Designing an antibody against the molybdopterin synthase sulfur carrier subunit

This site on the bacterial molybdopterin synthase sulfur carrier subunit mixes greasy side chains with amides, charges and exposed backbone. A binder has to cover the nonpolar surface without stranding the polar groups beside it. All structures and binding changes here come from a computational model, and none is measured.

Target sequence: MNHEPISEDIQITVKLFAIFQEILATDEMQITLASGTSVSQIFDRLVSQHPHLEKWRSLTRYAVNLNFAEPQTILKNGDEVALIPPVSGG

Starting antibody Fv: VH: EVQLVQSGAEVKKPGDSLKISCKGSGYTSGIIFIGWVRQKPGKGLEWMGIIMMEYSNKRYSPSSLGQVSISVDKSISTAYLQWSSLKASDTAMYYCARSVFDWDKPYYSIQFQYWGQGTLVTVSS VL: QSVLTQPPSVSAAPGQKVTISCSGSNSNIGGEYVSWYQQLPETAPKLLIYENNKRPSGIPDRFSGSKSGTSATLGITGLQTGDEADYYCGTYDNSLGIYVFGTGTKVTVL

In silico complex, binder last:
Amino acid sequence: MNHEPISEDIQITVKLFAIFQEILATDEMQITLASGTSVSQIFDRLVSQHPHLEKWRSLTRYAVNLNFAEPQTILKNGDEVALIPPVSGG
Amino acid sequence: EVQLVQSGAEVKKPGDSLKISCKGSGYTSGIIFIGWVRQKPGKGLEWMGIIMMEYSNKRYSPSSLGQVSISVDKSISTAYLQWSSLKASDTAMYYCARSVFDWDKPYYSIQFQYWGQGTLVTVSS
Amino acid sequence: QSVLTQPPSVSAAPGQKVTISCSGSNSNIGGEYVSWYQQLPETAPKLLIYENNKRPSGIPDRFSGSKSGTSATLGITGLQTGDEADYYCGTYDNSLGIYVFGTGTKVTVL
């Protein structure tokens, strides 16, 4: 039995809008991730539970604390991540 | 042309409420962020916070959190900065500034391309 | 106190070069894109440099930006009296989760 002797998990607030808000039936969720997790891996977590979200992956952009982030950006404890779908119209 | 037009100068007393505005115009495609920047007399620029126009999620600097409220009305492309009770130390020039993220050319940090003309707020007893 | 530190002032004669430093840390300049803003007297700031070293349309090539490690530099060559202004670096700080401006540098043309 392997124990984790260090507490390296991070707590992330995910903000959801438009299609993500509709599909996931919430505007916000808290998730626990391992230290060193990238922002795009949040999408992996969502797809694992909602496989039909996969078609939105390439159309999704990320903001970490309202700063636009590359998919490989490493998250820190307490980060707020916005999953931003494409804006229609306009 | 992209323009940010701010409401006019204000002369107020401590304890007064105030709401100033920043109206954007001009065509843009992408995600619009509006930041508020304070400049106290003779001092440098201080970032106060930012709001996403489309979805209204926002973030404050530590010094602004709990002191001001940032909001938007996307139907008229307008952002607001609001105090419930002004202090003399709120005397400053207040700028709004816009950052736009283009879907086709990702911009991997907020960088303020466009600025309003500023709103001077004077708070004195 | 200041996350991004700049010299308070620099000066040079017309036609000369000045450089303005912006000193930060791994959580800002070291890992994030740097912008530079020019504020002429009695005016709003204007974007001068974005993404470390790129110029918006209309900014002459005598303005240049660079960064190395946790420090960024704005260069102005061919200094003109119209360049007398305050200059600010700016960047996101990923440890604080906020945007930050530098302390500002006044450029004086002698």
């Amino acid at each position: 039995m392997n124990h984790e002797p260090i507490s390296e998990d991070i707590q992330i607030t995910v903000k959801l809008f438009a299609i993500f808000q509709e599909i996931l039936a919430t505007d916000e969720m808290q998730i626990t991730l391992a230290s060193g997790t990238s922002v795009s891996q949040i999408f992996d977590r969502l797809v694992s539970q909602h496989p039909h979200l996969e078609k939105w992956r390439s159309l999704t952009r990320y903001a970490v604390n309202l700063n636009f982030a590359e998919p490989q950006t490493i998250l820190k404890n307490g980060d707020e991540v916005a999953l931003i779908p494409p804006v229609s119209g306009g | 042309e992209v323009q940010l037009v701010q409401s006019g100068a204000e002369v107020k007393k401590p304890g007064d409420s105030l709401k100033i505005s920043c109206k954007g115009s001009g065509y843009t495609s992408g995600i619009i962020f509006i930041g508020w920047v304070r400049q106290k007399p003779g001092k440098g620029l201080e970032w106060m916070g930012i709001i996403m126009m489309e979805y209204s999620n926002k973030r404050y600097s530590p010094s602004s959190l709990g002191q001001v409220s940032i909001s938007v009305d996307k139907s008229i492309s307008t952002a607001y900065l609001q105090w419930s009770s002004l202090k003399a130390s709120d005397t400053a020039m207040y700028y709004c500034a816009r950052s736009v993220f283009d879907w086709d050319k990702p911009y991997y940090s907020i960088q303020f391309q466009y600025w309003g003309q500023g709103t001077l707020v004077t708070v004195s007893s | 106190q200041s996350v991004l530190t700049q010299p308070p002032s620099v000066s040079a004669a017309p036609g000369q070069k000045v450089t303005i430093s912006c000193s930060g840390s791994n959580s800002n300049i070291g890992g994030e894109y740097v912008s530079w803003y020019q504020q002429l007297p009695e005016t709003a700031p204007k974007l001068l440099i974005y993404e470390n070293n790129k110029r918006p349309s209309g900014i002459p090539d005598r303005f240049s930006g660079s960064k190395s490690g946790t420090s960024a530099t704005l260069g102005i060559t061919g200094l003109q009296t119209g360049d007398e202004a305050d200059y600010y670096c700016g960047t996101y700080d990923n440890s604080l989760g906020i945007y930050v401006f530098g302390t500002g540098t006044k450029v004086t043309v002698l």

HC and LC mark the antibody's heavy and light chains, each numbered sequentially rather than by an antibody convention. Each trial modifies the parent, meaning the best design so far.

1. Does HC Tyr55Arg/Tyr108Asn affect how the antibody binds? It seems to: predicted binding weakens. In CDR-H2, HC Tyr55 lies against target Phe17 and Ala18, whereas arginine keeps Phe17, touches Asp27 and hydrogen-bonds to the Leu16 backbone. In CDR-H3, HC Asn108 trades the tyrosine's contacts with target Ala69 and Glu70 for Phe68. The pose shifts, and the new polar contacts may not repay the loss of both rings. The parent stays.

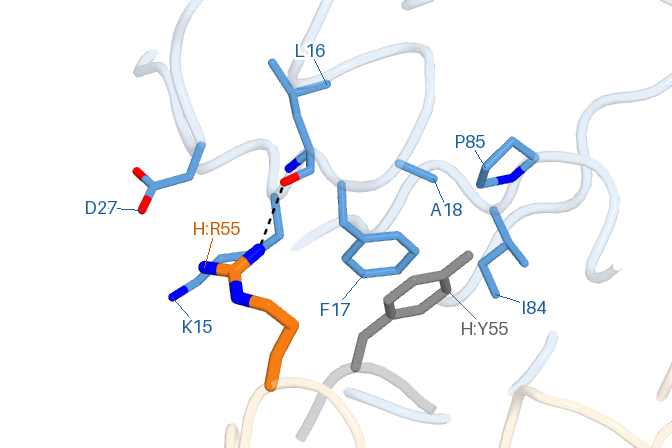
HC Tyr55Arg near target Leu16, Phe17 and Asp27, with the old side chain gray, the new one orange and target residues blue. Here and below, any dashes link polar atoms that lie close in one sampled model; the discussion ignores those that don't recur across predictions.

2. Does the HC Ile31Thr/Arg59Gln variant hold the target more tightly? Seemingly not; its predicted grip loosens greatly, and the model cannot place it reliably. In the parent, HC Ile31 of CDR-H1 covers target Phe68 and Ile84, while HC Arg59 of CDR-H2 hydrogen-bonds to target Asn65. Threonine is less greasy and glutamine has less reach, so either could be responsible. Neither is kept.

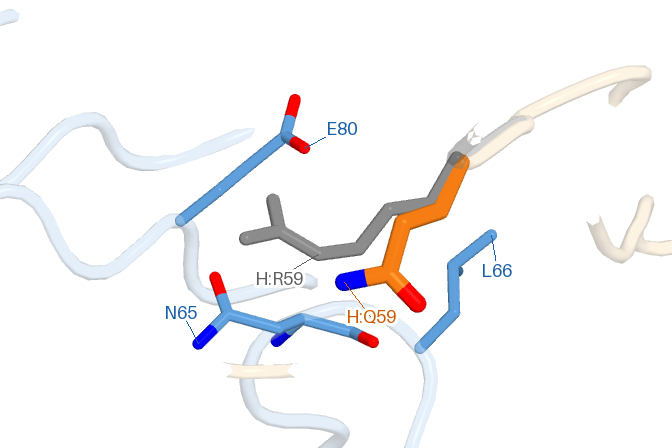
HC Arg59Gln, laid onto the parent's pose, beside target Asn65, Leu66 and Glu80.

3. With LC Tyr33Arg, does binding drop? No, it is predicted to climb. The tyrosine, in CDR-L1, only grazes target Glu70, but arginine forms a salt bridge with it. A long, positive side chain probably suits this acidic loop residue better than a neutral ring does. This variant becomes the parent.

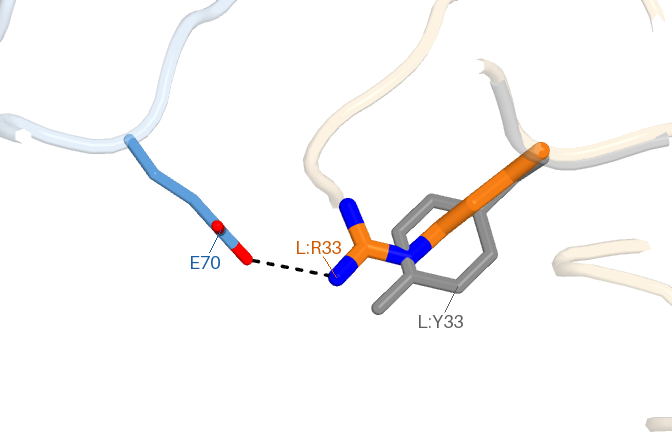
LC Tyr33Arg beside target Glu70.

4. Does combining HC Tyr108Met with LC Tyr92Gln change binding? Apparently so: modelled binding weakens sharply, with no dependable placement. The parent's HC Tyr108 rests on target Ala69 and Glu70. Its LC Tyr92, in CDR-L3, lies against target Asn65 and Asn67 and hydrogen-bonds to Asn65 and the Val64 backbone. Glutamine can hydrogen-bond too, but perhaps not with the reach and rigidity of tyrosine. The two effects cannot be separated, and the parent stands.

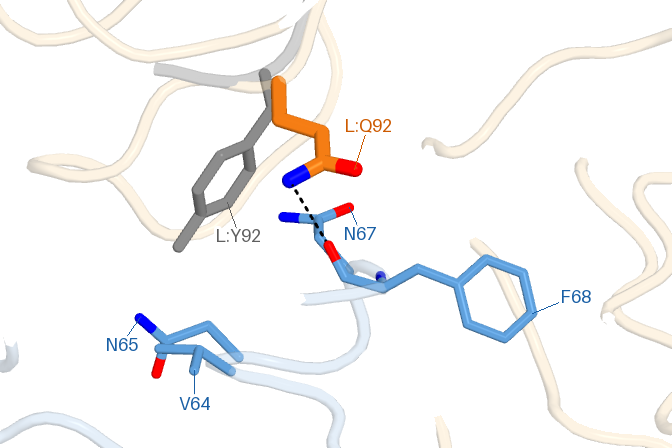
LC Tyr92Gln with target Val64, Asn65, Asn67 and Phe68.

5. Does HC Ile50Pro/Tyr55Gly/Phe101Trp tighten the hold? Seemingly not; the computed hold is far looser and the binding position uncertain. In the parent, HC Ile50 of CDR-H2 meets target Leu66, HC Tyr55 meets Phe17, and HC Phe101 of CDR-H3 meets Arg61 and Phe68. Proline may distort the backbone, glycine removes a side chain, and tryptophan may crowd its neighbours. All are discarded.

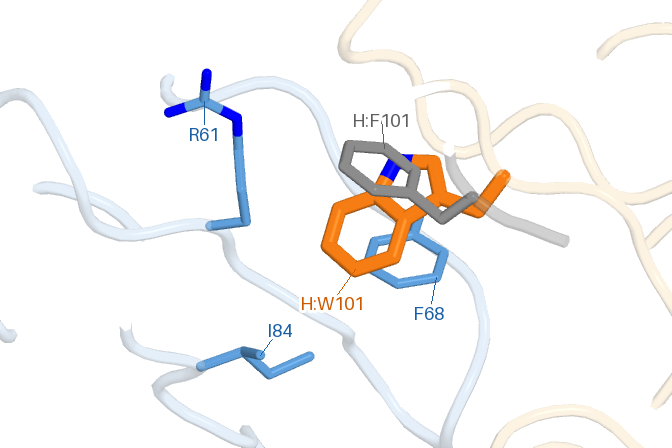
HC Phe101Trp, laid onto the parent's pose, among target Arg61, Phe68 and Ile84.

6. Does binding fall with HC Ile50Val/Lys58Leu/Tyr108Leu? Yes, the model has it falling. HC Val50 still meets target Leu66, and HC position 58 remains peripheral. HC Leu108 makes no lasting contact, although HC Tyr107 takes over target Ala69 and Glu70. LC Tyr92 also loses its hydrogen bond to target Asn65, so the cost may be spread across the interface. The parent is unchanged.

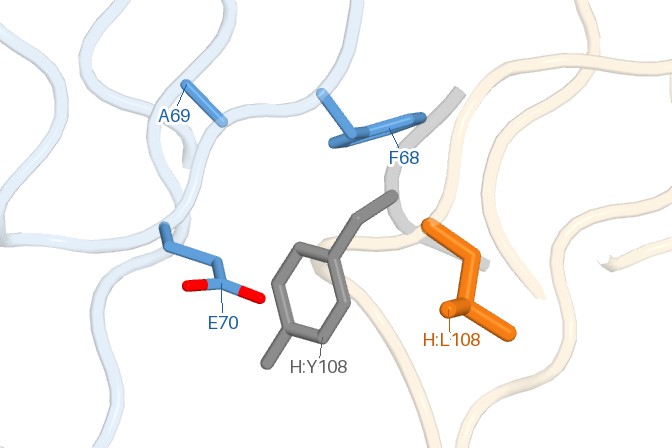
HC Tyr108Leu near target Phe68, Ala69 and Glu70.

7. Does HC Phe101Pro with LC Gly97Lys make a difference? It seems to: predicted binding is much weaker, and no reliable complex emerges. Proline removes the HC ring that lies on target Arg61 and Phe68, and it constrains CDR-H3. LC Gly97 of CDR-L3 just brushes target Asn65, where a lysine may lack room. Either could do the damage, and both are dropped.

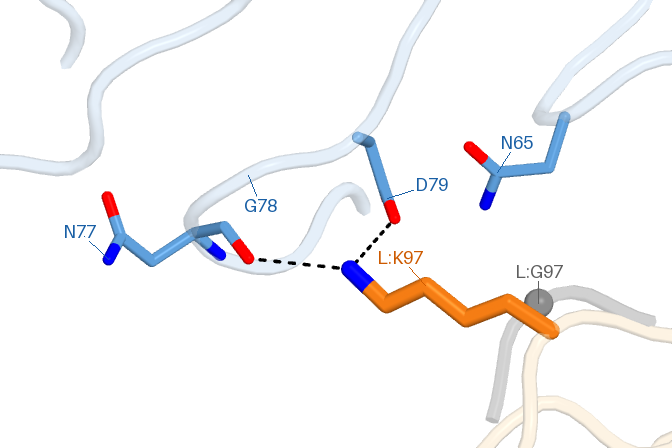
LC Gly97Lys near target Asn65, Asn77, Gly78 and Asp79.

8. Does the HC Asn57Arg variant grip more firmly? Seemingly not; the modelled grip slackens greatly. Both residues at this CDR-H2 position touch target Phe17, but arginine brings a positive charge close to target Lys15. Repulsion is the likely cost, in contrast to trial 3, where arginine faces an acid. The parent keeps its asparagine.

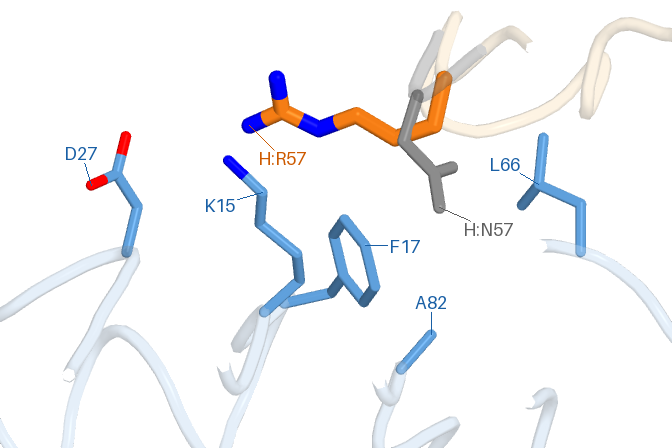
HC Asn57Arg beside target Lys15 and Phe17.

9. Does HC Phe33Leu/Tyr55Trp/Trp103Tyr lower binding? No, the prediction is that it rises. HC Leu33 in CDR-H1 keeps target Phe68 but lets go of Leu66. HC Trp55 extends from target Phe17 onto Ile84, Pro85 and Val87, a nonpolar patch that plausibly suits its larger ring. In CDR-H3, HC Tyr103 gives up target Ile84 and Pro85, retains Arg61 and Pro86, and adds a hydrogen bond to the Leu59 backbone. No substitution can claim the gain alone, and all three enter the new parent.

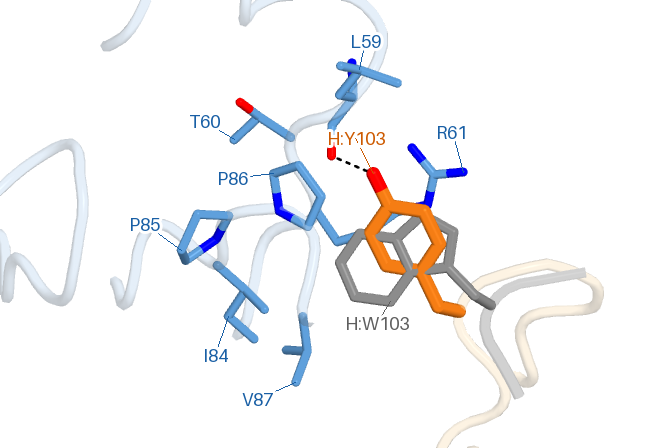
HC Trp103Tyr among target Leu59, Arg61, Ile84, Pro85 and Pro86.

10. Does HC Tyr108Asn by itself affect binding? It appears to: computed binding weakens. As in trial 1, asparagine leaves target Ala69 and Glu70 for Phe68. HC Ile31 also loses target Phe68, and HC Trp55 loses Ile84. The tyrosine may therefore help seat the other loops, which would fit the setbacks accompanying methionine and leucine here. It stays in the parent.

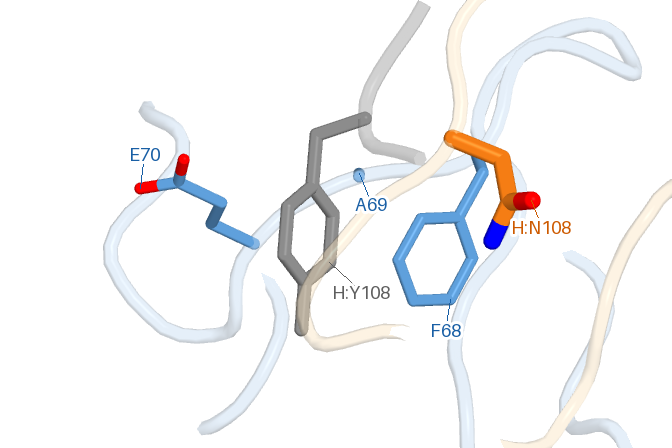
HC Tyr108Asn near target Phe68, Ala69 and Glu70.

11. Does HC Tyr103Met give a tighter hold? Seemingly not; the predicted hold loosens. Methionine preserves the backbone hydrogen bond to target Arg61 and reaches Ile84, but loses Pro86 and both the packing and the hydrogen bond at Leu59. A flexible chain probably fills this spot less well than a ring with a polar group. The parent is retained.

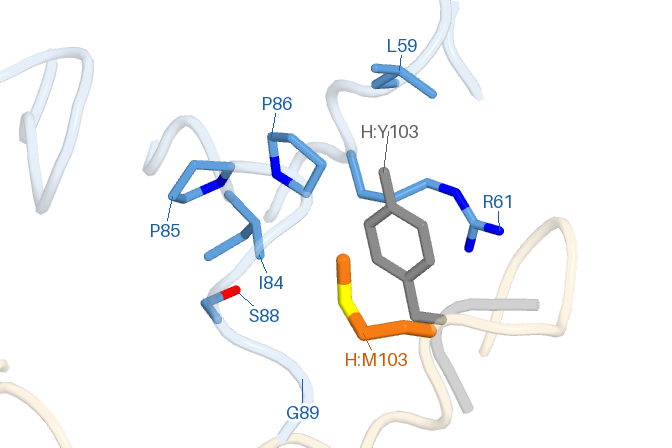
HC Tyr103Met among target Leu59, Arg61, Ile84 and Pro86.

12. With HC Phe101Leu, does binding drop? No, it holds about steady in the model. Leucine keeps target Arg61 and Phe68 and adds Ile84. Meanwhile HC Ile31 moves from target Phe68 to Val87, and the hydrogen bond from HC Tyr103 switches from the target's Leu59 backbone to that of Pro85. Position 101 seems to need nonpolar bulk more than aromaticity. With no clear gain, the parent stands.

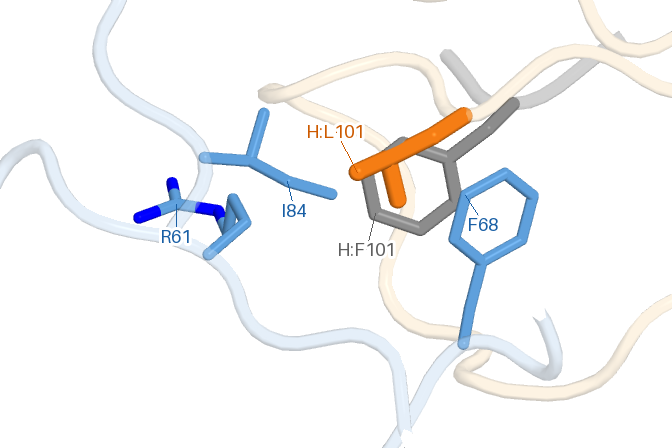
HC Phe101Leu among target Arg61, Phe68 and Ile84.

13. Does HC Arg59Gly with LC Glu32Asn alter binding? It seems to: modelled binding declines. Glycine forfeits the arginine's packing and hydrogen bond with target Asn65, while LC position 32 in CDR-L1 only skims target Asn67 before and after. The missing arginine is the likelier cause, consistent with trial 2, though neither trial isolates it. Both substitutions are set aside.

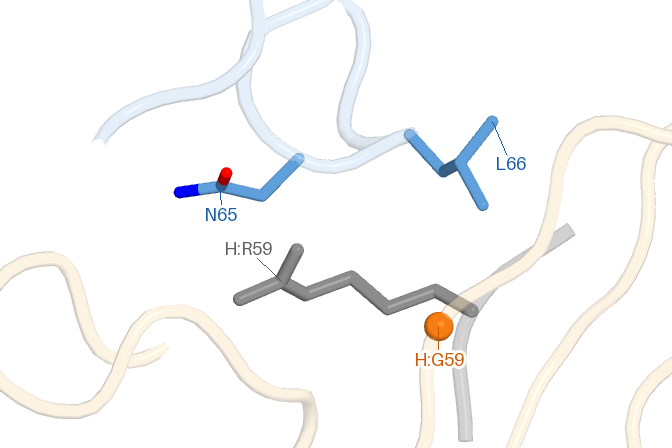
HC Arg59Gly beside target Asn65 and Leu66.

14. Does HC Ser109Glu with LC Tyr92Met hold on more tightly? Seemingly not; predicted binding is far weaker, and the placement is unreliable. HC Ser109 in CDR-H3 lightly touches target Asn67 and Phe68, where a larger, charged residue may fit poorly. LC Met92 lacks the hydroxyl needed to reproduce the tyrosine's hydrogen bonds to target Val64 and Asn65. Blame cannot be divided, and the parent stays.

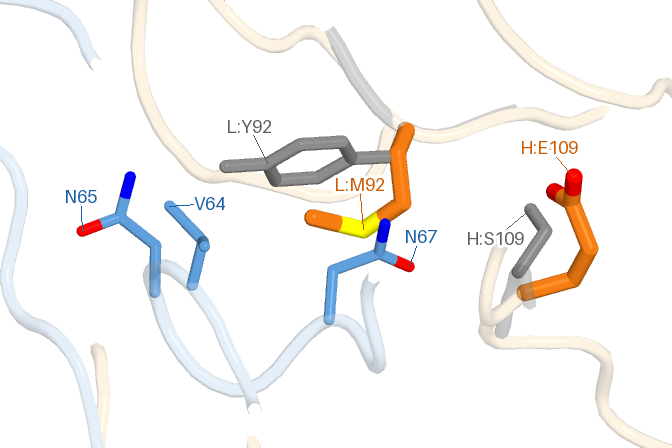
LC Tyr92Met and HC Ser109Glu, laid onto the parent's pose, near target Val64, Asn65 and Asn67.

15. Does binding fall with HC Phe101Leu/Ile110Asn? No, it is computed to climb. HC Leu101 makes the same contacts as in trial 12. In CDR-H3, HC Ile110 touches target Asn67 and bonds to it through the backbone. Asparagine loses that bond but lies against Asn67 and Phe68, hydrogen-bonding to the Phe68 backbone. Since leucine alone changes little, the amide probably supplies the gain, at least alongside leucine. The pair enters the new parent.

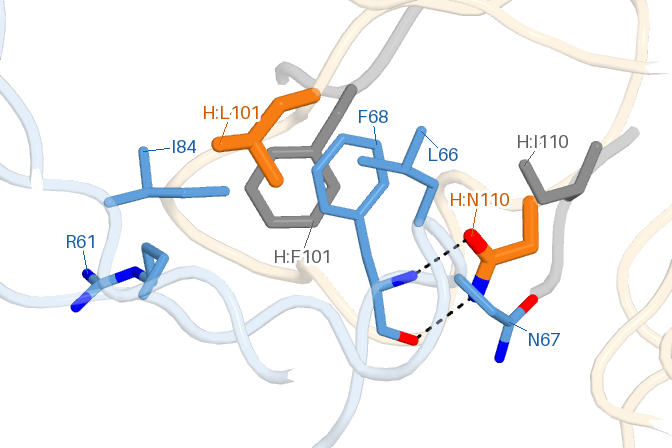
HC Phe101Leu/Ile110Asn with target Arg61, Asn67, Phe68 and Ile84.

16. Does HC Leu33Tyr/Ile50Met/Asn57Ile affect binding? It seems to: predicted binding weakens greatly, leaving no trustworthy arrangement. In this parent, HC Leu33 and Ile50 both meet target Leu66, HC Leu33 also meets Phe68, and HC Asn57 touches Phe17. Longer side chains might crowd target Leu66, but the contacts do not settle the cause. None is adopted.

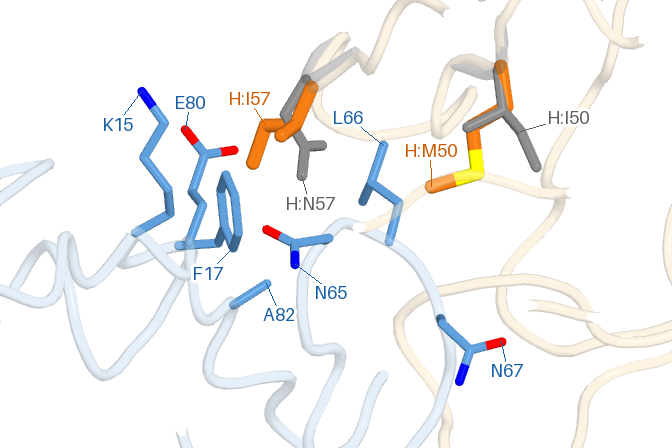
HC Asn57Ile and Ile50Met, laid onto the parent's pose, near target Lys15, Phe17 and Leu66.

The best design comes from trial 15 and carries HC Phe33Leu/Tyr55Trp/Phe101Leu/Trp103Tyr/Ile110Asn with LC Tyr33Arg. It is predicted to bind far better than the start, with a confidently modelled interface.

Final antibody Fv: VH: EVQLVQSGAEVKKPGDSLKISCKGSGYTSGIILIGWVRQKPGKGLEWMGIIMMEWSNKRYSPSSLGQVSISVDKSISTAYLQWSSLKASDTAMYYCARSVLDYDKPYYSNQFQYWGQGTLVTVSS VL: QSVLTQPPSVSAAPGQKVTISCSGSNSNIGGERVSWYQQLPETAPKLLIYENNKRPSGIPDRFSGSKSGTSATLGITGLQTGDEADYYCGTYDNSLGIYVFGTGTKVTVL

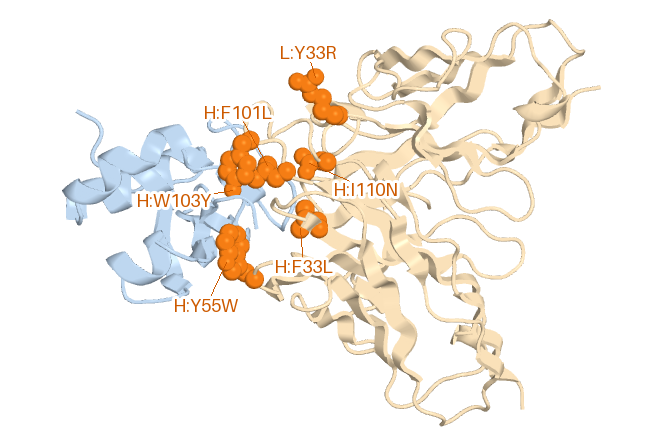
The final complex, with the target pale blue, the antibody pale orange and side chains that differ from the start as orange spheres.

The predictions favor nonpolar cover for target Phe17, Leu66, Phe68 and the stretch from Ile84 to Val87. A large ring at HC 55 and aliphatic residues at HC 31, 33 and 50 provide it, together with leucine or phenylalanine at HC 101. Beside target Arg61 and Pro86, HC 103 does best with an aromatic residue that can hydrogen-bond.

For the target's Val64 to Glu70 segment, they favor well-placed polar partners: HC Arg59 and LC Tyr92 at Asn65, and HC Asn110 at the Phe68 backbone. LC Arg33 and HC Tyr108 are also preferred, although their earlier contacts with target Glu70 are not evident in the final model, where HC Tyr107 touches that residue.

The predictions argue against positive charge near target Lys15 and against giving up the ring at HC 103 or 108. Replacing HC Arg59 or LC Tyr92, or putting proline at HC 50 or 101, also looks risky, though those substitutions appear only in combination with others.